Q: The target is a TerB family tellurite resistance protein from Cyanophyceae.

Target sequence: MKQQYFSDSEWVTLLQSPTQAILAVILADKTDPVSFLKEMQAAFQILAAELQRQDISSDLIKAMIASINDAIGQSPLQGEDLLLQQQFELIKRIQAFSSVSDGQNQVVEHFKQVKDILLNKVPIVQAEEFKQWILELATQVAKAVKEEGIWGIGGERVSRQESGALSTLEKTLTFR

Starting minibinder: DEFEEFEEYLKKMLRKVASRPRLRKRKDEYFKILADVAERYFDPGDARRLIRALEEVMREAEQ

A model of the two together, with the target as the first chain:
């Protein structure tokens, strides 16, 4: 299942998906600078927790997490230095877009490529597991500002713009 | 107030970079990244204010 069924470029594309899901949310919420900052902070905490999960049954997702953890283990940076670098690498990706709209389009294009890879290479059950994993990650990021609670009226709600971004991810990752 | 929190967060990030031996040599690169993001997400006046605050951090780091 692992890398034997994917080309190197396909595997690299799949491994970018957690970061691309984070970008989908961050690019949607552009009217509140503090919310942007807290989403970025929360995103790396959420991703770090996801990389430590022991309850994942999907073979594809386990292999992806193992590959991401291997890359982290090979880094000369650890602890706070690694976190700082990761935050700047995400900001650098945002800087590379010519506009917010361009960034949103590139995220959609990324997940179209992921859809094609998965439809050609894995059973539909694993593709659906991947989709739900990505949507859950993106949803957690979108909710994080509300839960860290500057103003928690309505609790776990997401903004209208973030809800639109989540819907776009769901539609893009339609396998049927 | 929310702008001020964001400004202080970015200044803190850049100060940490400047104080860390393994990251210090990248402080100019990271300043440029933050300045470009500020220009993208804020009105020109707010972006200039934020960039000036980050420039002050860079001057502090040069001693």
């Amino acid at each position: 299942m692992k890398q034997q069924y994917f080309s190197d470029s396909e595997w690299v594309t799949l491994l970018q998906s957690p970061t691309q899901a984070i970008l989908a949310v961050i690019l949607a919420d552009k009217t509140d600078p503090v919310s942007f900052l807290k989403e970025m902070q929360a995103a790396f905490q959420i991703l770090a927790a996801e990389l430590q999960r022991q309850d994942i049954s999907s073979d594809l997702i386990k292999a992806m997490i193992a590959s991401i953890n291997d890359a982290i283990g090979q880094s000369p940076l650890q602890g706070e230095d690694l976190l700082l670098q990761q935050q700047f690498e995400l900001i650098k990706r945002i800087q590379a877009f010519s506009s917010v709209s361009d960034g949103q389009n590139q995220v959609v294009e990324h997940f179209k490529q992921v859809k094609d890879i998965l439809l050609n290479k894995v059973p539909i059950v694993q593709a659906e597991e991947f989709k739900q994993w990505i949507l859950e990650l993106a949803t957690q990021v979108a909710k994080a500002v509300k839960e860290e609670g500057i103003w928690g009226i309505g609790g776990e709600r997401v903004s209208r713009q973030e809800s639109g971004a989540l819907s776009t991810l769901e539609k893009t990752l339609t396998f049927r | 107030d929310e702008f001020e929190e964001f400004e202080e967060y970015l200044k803190k990030m850049l100060r940490k970079v400047a104080s860390r031996p393994r990251l210090r040599k990248r402080k100019d690169e990271y300043f440029k990244i933050l300045a470009d993001v500020a220009e993208r997400y804020f009105d020109p006046g707010d972006a200039r204010r934020l960039i000036r605050a980050l420039e002050e951090v860079m001057r502090e780091a040069e001693q």

All structures and effects here come from computed models of the complex, not from measurements.

What do the binder substitutions E2→L and Y41→W do together?

A: Predicted affinity is essentially unchanged. In the first helix, L2 replaces a negative charge near the target's D32 and rests against D32 and V34. In the second, W41 keeps the tyrosine's contact with target K30 and also reaches D32, P33 and F36. The added contact brings no clear gain, so neither substitution is kept.

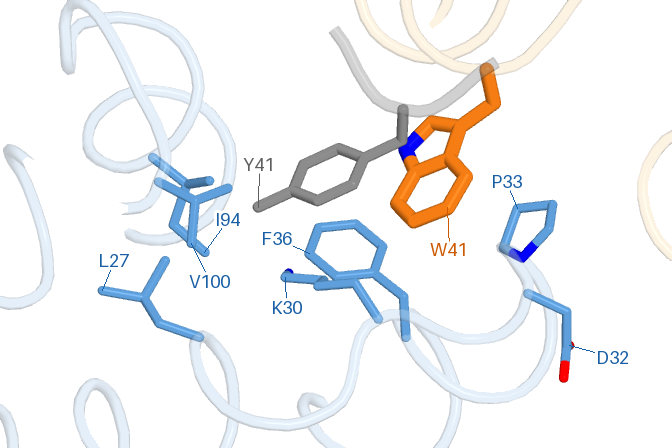
Y41→W near target K30, D32, P33 and F36, with the old side chain gray, the new one orange and target residues blue. In every panel, a dashed line is a polar contact in that particular model; some don't hold up in repeat predictions, and the text doesn't count them.

Q: And Y41→W alone?

A: Again, predicted binding holds level. The larger ring touches target P33 as well as K30, while binder Y9 loses contact with target Q41. Tryptophan seems tolerated without being an advantage, and the starting design stays.

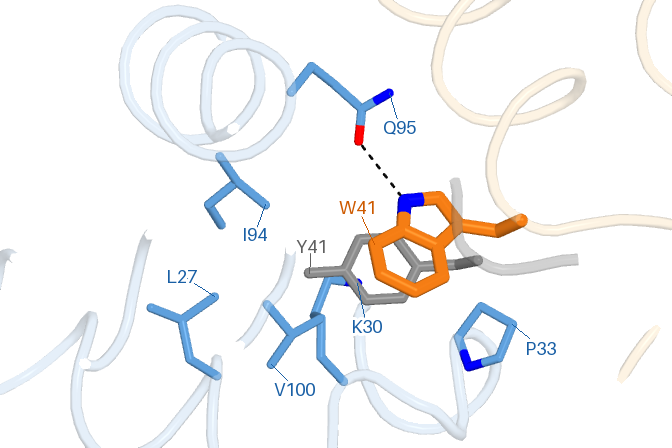
Y41→W with target K30 and P33.

Q: What about M13→R, in the first helix?

A: This variant is predicted to bind more tightly. Methionine lay against target Q87 and F88. Arginine hydrogen-bonds to target Q41, Q87 and the backbone of L37, suggesting that this spot suits a long side chain with a hydrogen-bond donor at its tip. Binder Y9 also shifts toward target V34 and K38. This becomes the best design so far.

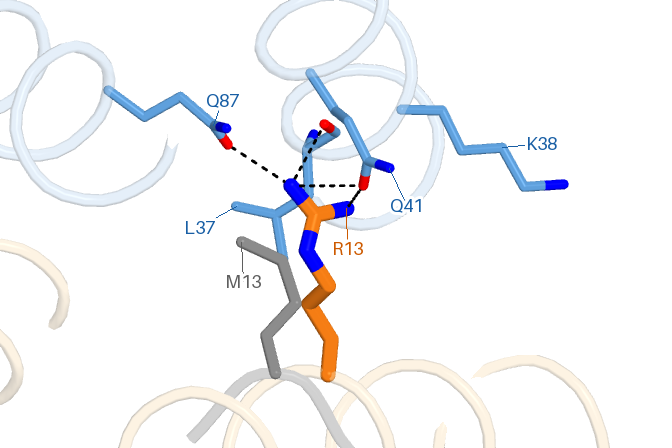
M13→R with target L37, Q41 and Q87, the old binder superimposed on the new pose.

Q: How does it fare with Y9→H in the first helix, plus L23→R and R26→K in the loop between the helices?

A: Predicted affinity is much lower, and no reliable binding arrangement emerges. Previously, Y9 lay against target V34 and K38, L23 touched L84, and R26 formed a salt bridge with E89. Placing a charge beside the target's hydrophobic L84 could be costly, but the substitutions cannot be judged separately. All are dropped.

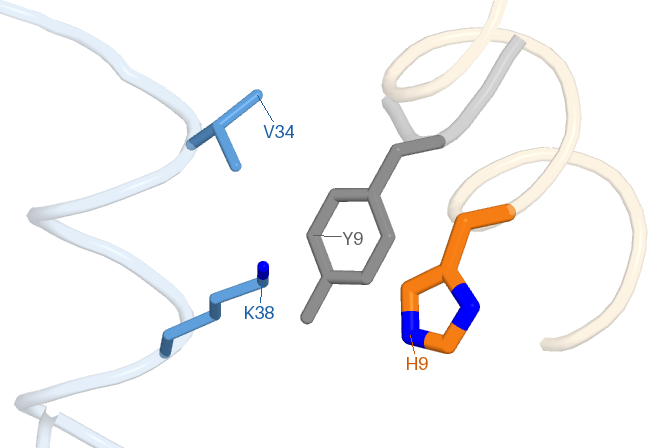
Y9→H beside target V34 and K38, with the variant overlaid on the earlier design's pose.

Q: What does K16→M do, late in the first helix?

A: Tighter binding is predicted. The lysine only grazed target E80, whereas methionine settles against L84. A flexible hydrophobic side chain probably makes better use of that leucine surface than a charge with little to pair with. M16 joins R13 in the best design so far.

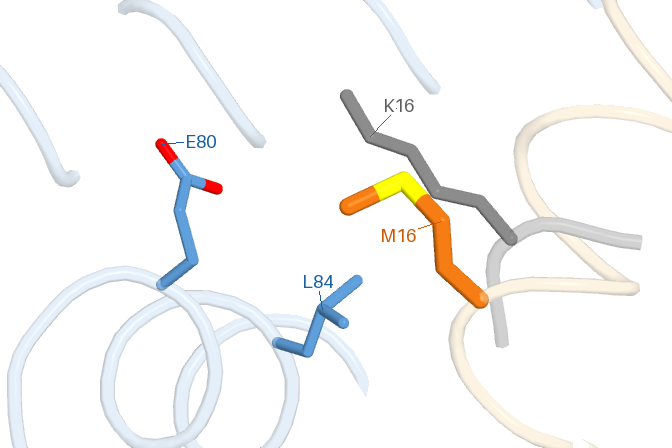
K16→M with target E80 and L84.

Q: And D36→N, in the second helix?

A: The variant is predicted to bind far more weakly. Both side chains touch and hydrogen-bond to target Q95, so the local contacts do not explain the drop. Some first-helix contacts rearrange, and the lost negative charge may matter, but the cause is uncertain. D36 stays.

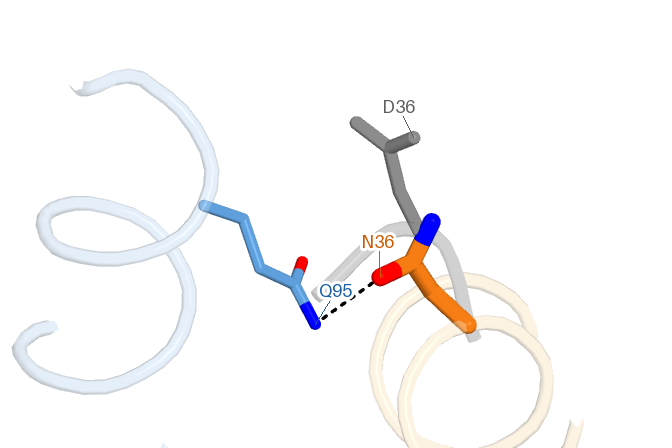
D36→N beside target Q95.

Q: What happens with R20→S and R22→K in the loop, together with V37→E in the second helix?

A: Predicted affinity is higher. S20 hydrogen-bonds to target D81 where arginine made a salt bridge. K22 stays against L77 and hydrogen-bonds to the P76 backbone. Valine touched target I91, I94 and Q95; E37 still touches I91, but also forms a salt bridge with K30 and a hydrogen bond to Q95. That pairing plausibly helps, though no substitution is isolated. All three enter the best design so far.

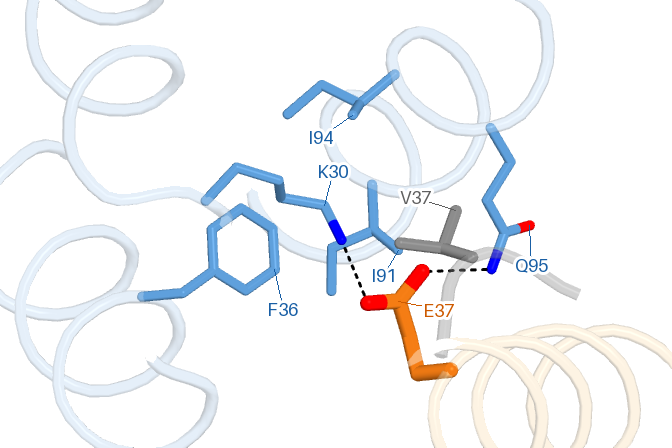
V37→E among target K30, I91, I94 and Q95.

Q: What about E5→K and F6→W in the first helix, with L34→N in the second?

A: Much weaker binding is predicted. E5 touched target V34 and paired with K38, while K5, now sharing that lysine's charge, finds no stable partner. W6 keeps target P33 but exchanges L37 for V34. N34 puts a polar amide against F88 in place of leucine, and binder E37 loses its salt bridge to target K30. Any of these could contribute, and the variant is set aside.

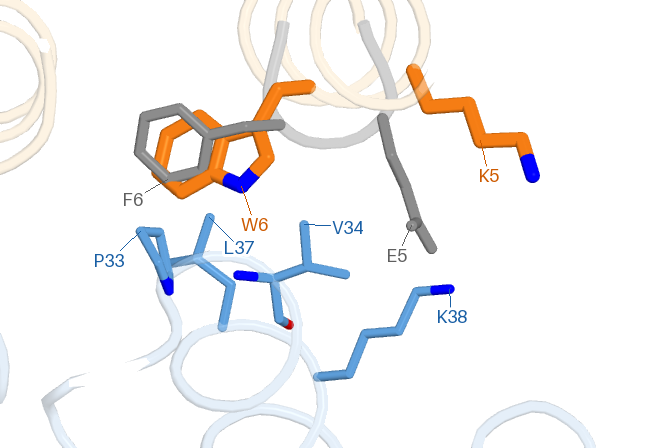
F6→W and E5→K near target P33, V34, L37 and K38.

Q: And Y30→L, in the second helix?

A: Predicted affinity falls sharply. Leucine still touches target F88, but may not reproduce the fit of one aromatic ring against another. Farther along, binder E37 loses its salt bridge to target K30 and Y41 its hydrogen bond to that residue's backbone, suggesting that Y30 helps position the helix. The tyrosine stays.

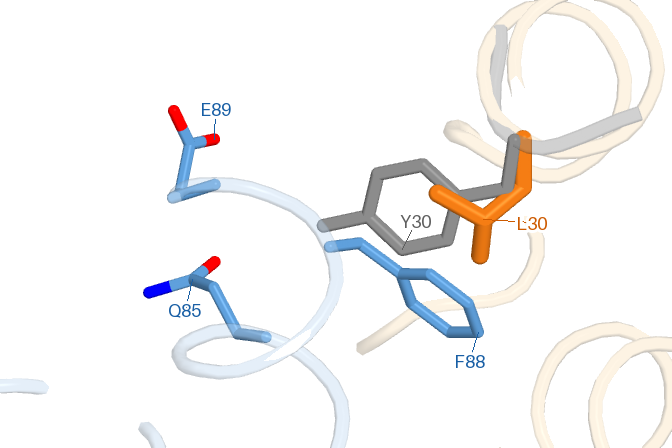
Y30→L with target Q85, F88 and E89.

Q: How do Y9→E and L34→F compare?

A: They leave predicted binding about where it was. Y9 lay against target L37 and K38 and hydrogen-bonded to Q41; glutamate only brushes L37 and K38. F34 gives up the leucine's contact with F88 and skims I91. New contacts elsewhere, including binder L10 against target L37, may compensate. Neither substitution is kept.

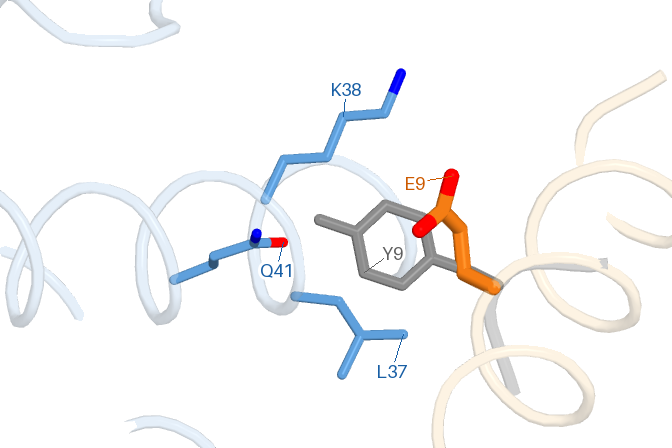
Y9→E near target L37, K38 and Q41.

Q: What about F6→M with Y41→L?

A: This pair is predicted to bind more weakly. M6 touches target V34 instead of P33 and L37. Y41 hydrogen-bonded to target K30 and covered K30, T31 and P33, while leucine retains only P33. Removing both rings probably loosens the fit around that proline, though their separate effects are unknown. Both rings stay.

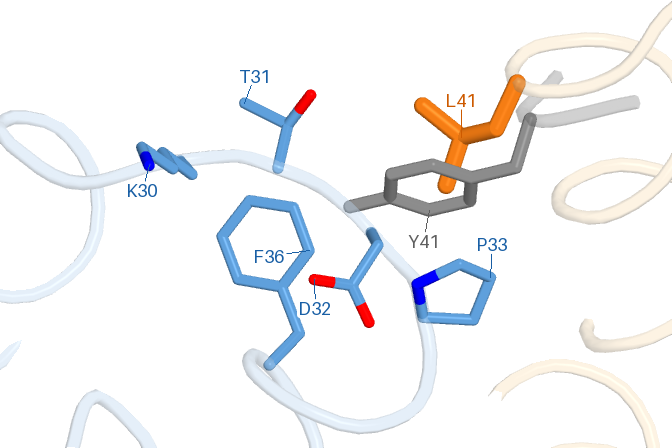
Y41→L with target K30, T31 and P33.

Q: And the loop substitution R26→K by itself?

A: There is no appreciable change in predicted affinity. Arginine paired with target E89 but also sat near the positive K92; lysine only grazes Q85. Losing an attraction and a repulsion may even out. This also suggests that R26→K alone does not account for the earlier drop alongside Y9→H and L23→R. R26 stays.

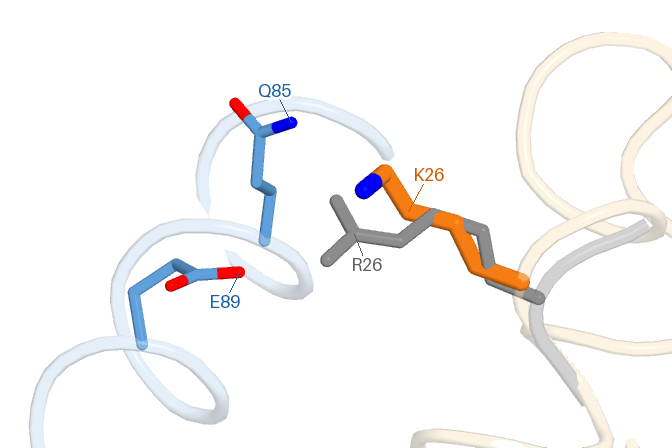
R26→K with target Q85 and E89.

Q: What do Y9→L and D36→E do?

A: Together they raise predicted affinity. L9 gives up the hydrogen bond to target Q41, but lies against V34 as well as L37 and K38, a largely nonpolar surface suited to leucine. E36 keeps the negative charge and reaches Q95, which aspartate was by now only brushing. Binder F42 also gains contact with target P33. Either substitution could be responsible, and both enter the best design so far.

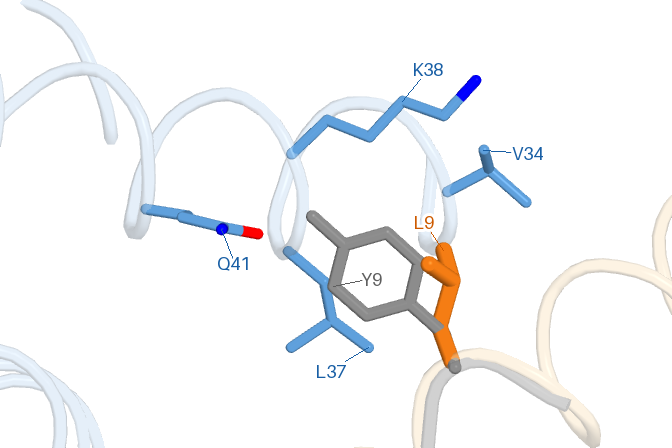
Y9→L with target V34, L37, K38 and Q41.

Q: What about R40→S and Y41→H, at the end of the second helix?

A: Predicted binding is much the same. R40 touched target Q95 and hydrogen-bonded to its backbone, whereas serine just grazes K30. H41 covers less of the target's loop than tyrosine but keeps a hydrogen bond to K30 and contact with P33. A smaller polar ring appears adequate, and R40 seems dispensable here. Neither substitution is adopted.

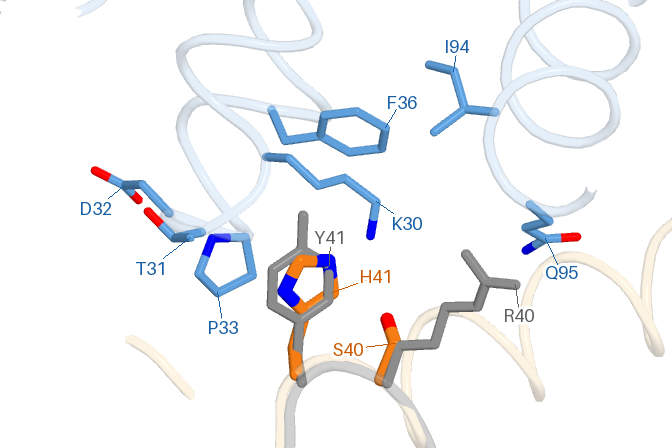
Y41→H and R40→S near target K30, P33 and Q95.

Q: And F6→V with L23→M?

A: The prediction shows comparable affinity. V6 keeps target P33 but loses L37. In the loop, M23 preserves the leucine's contacts with target L77, D81 and L84 and adds Q85. Binder Y41 also loses its hydrogen bonds to target K30. Both sites may accept other hydrophobic residues, or gains and losses may cancel. The best design so far stands.

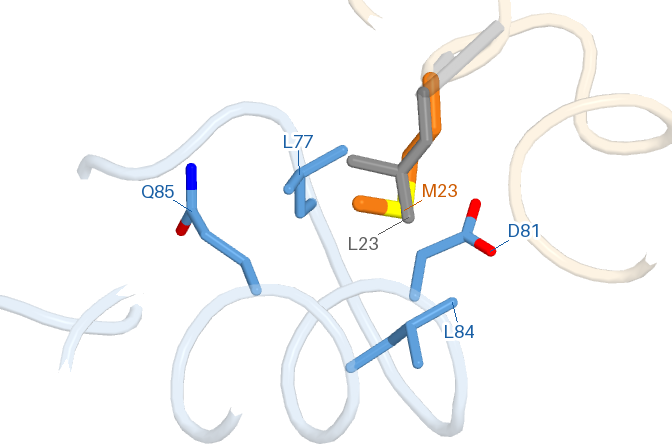
L23→M with target L77, D81, L84 and Q85.

Q: What happens with E5→Q in the first helix, and E29→Q and E37→K in the second?

A: The variant is predicted to bind far more weakly, with no dependable placement on the target. These glutamates formed salt bridges with target K38, K92 and K30, respectively. Glutamine removes the charge and lysine reverses it, so lost charge pairing is a likely cause, although no single position can be blamed. The glutamates stay.

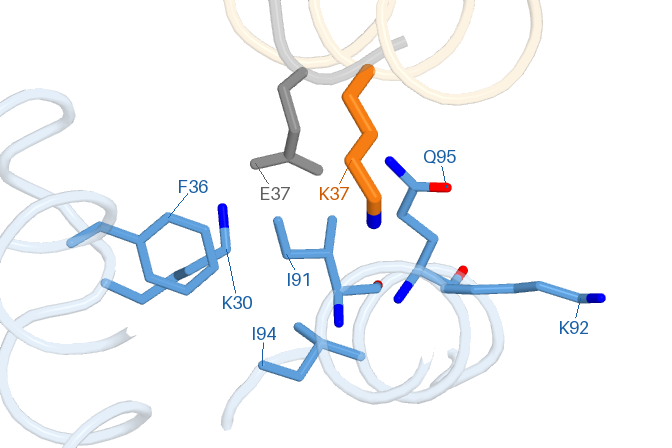
E37→K near target K30, I91 and Q95, with the variant overlaid on the earlier design's pose.

Q: Which design is best overall?

A: The one carrying Y9→L, M13→R, K16→M, R20→S, R22→K, D36→E and V37→E. It is predicted to bind much more tightly than the start, and its interface is modelled with confidence.

Final sequence: DEFEEFEELLKKRLRMVASSPKLRKRKDEYFKILAEEAERYFDPGDARRLIRALEEVMREAEQ

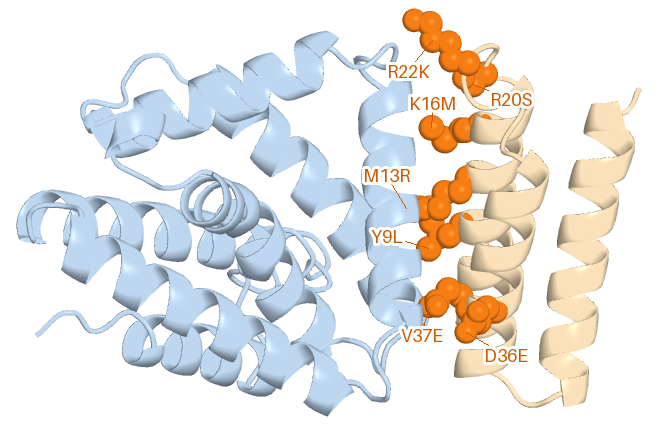
The final complex, with the target pale blue, the binder pale orange and side chains that differ from the start as orange spheres.

Q: What does this target want from a binder?

A: The predictions favor hydrophobic cover on two patches. Binder V17, Y30, I33 and L34 surround target F88, with M16 and L23 on nearby L84. Binder F6, L9, Y41 and F42 cover the patch formed by target P33, V34 and L37. Among single substitutions, the best supported choices are methionine at 16, tyrosine at 30 and arginine at 13, which hydrogen-bonds to target Q41 and the L37 backbone.

Around these patches, the predictions favor binder glutamates at 5, 29 and 37 facing target K38, K92 and K30, though that evidence comes from combined substitutions. They also favor an acidic residue at 36 beside target Q95. Binder positions 26 and 40 look more forgiving, and 41 accepts several aromatic rings.

They argue against leucine at binder position 30, asparagine at 36, replacing the rings at 6 and 41 together, and neutralizing or reversing the glutamates that face the target's lysines.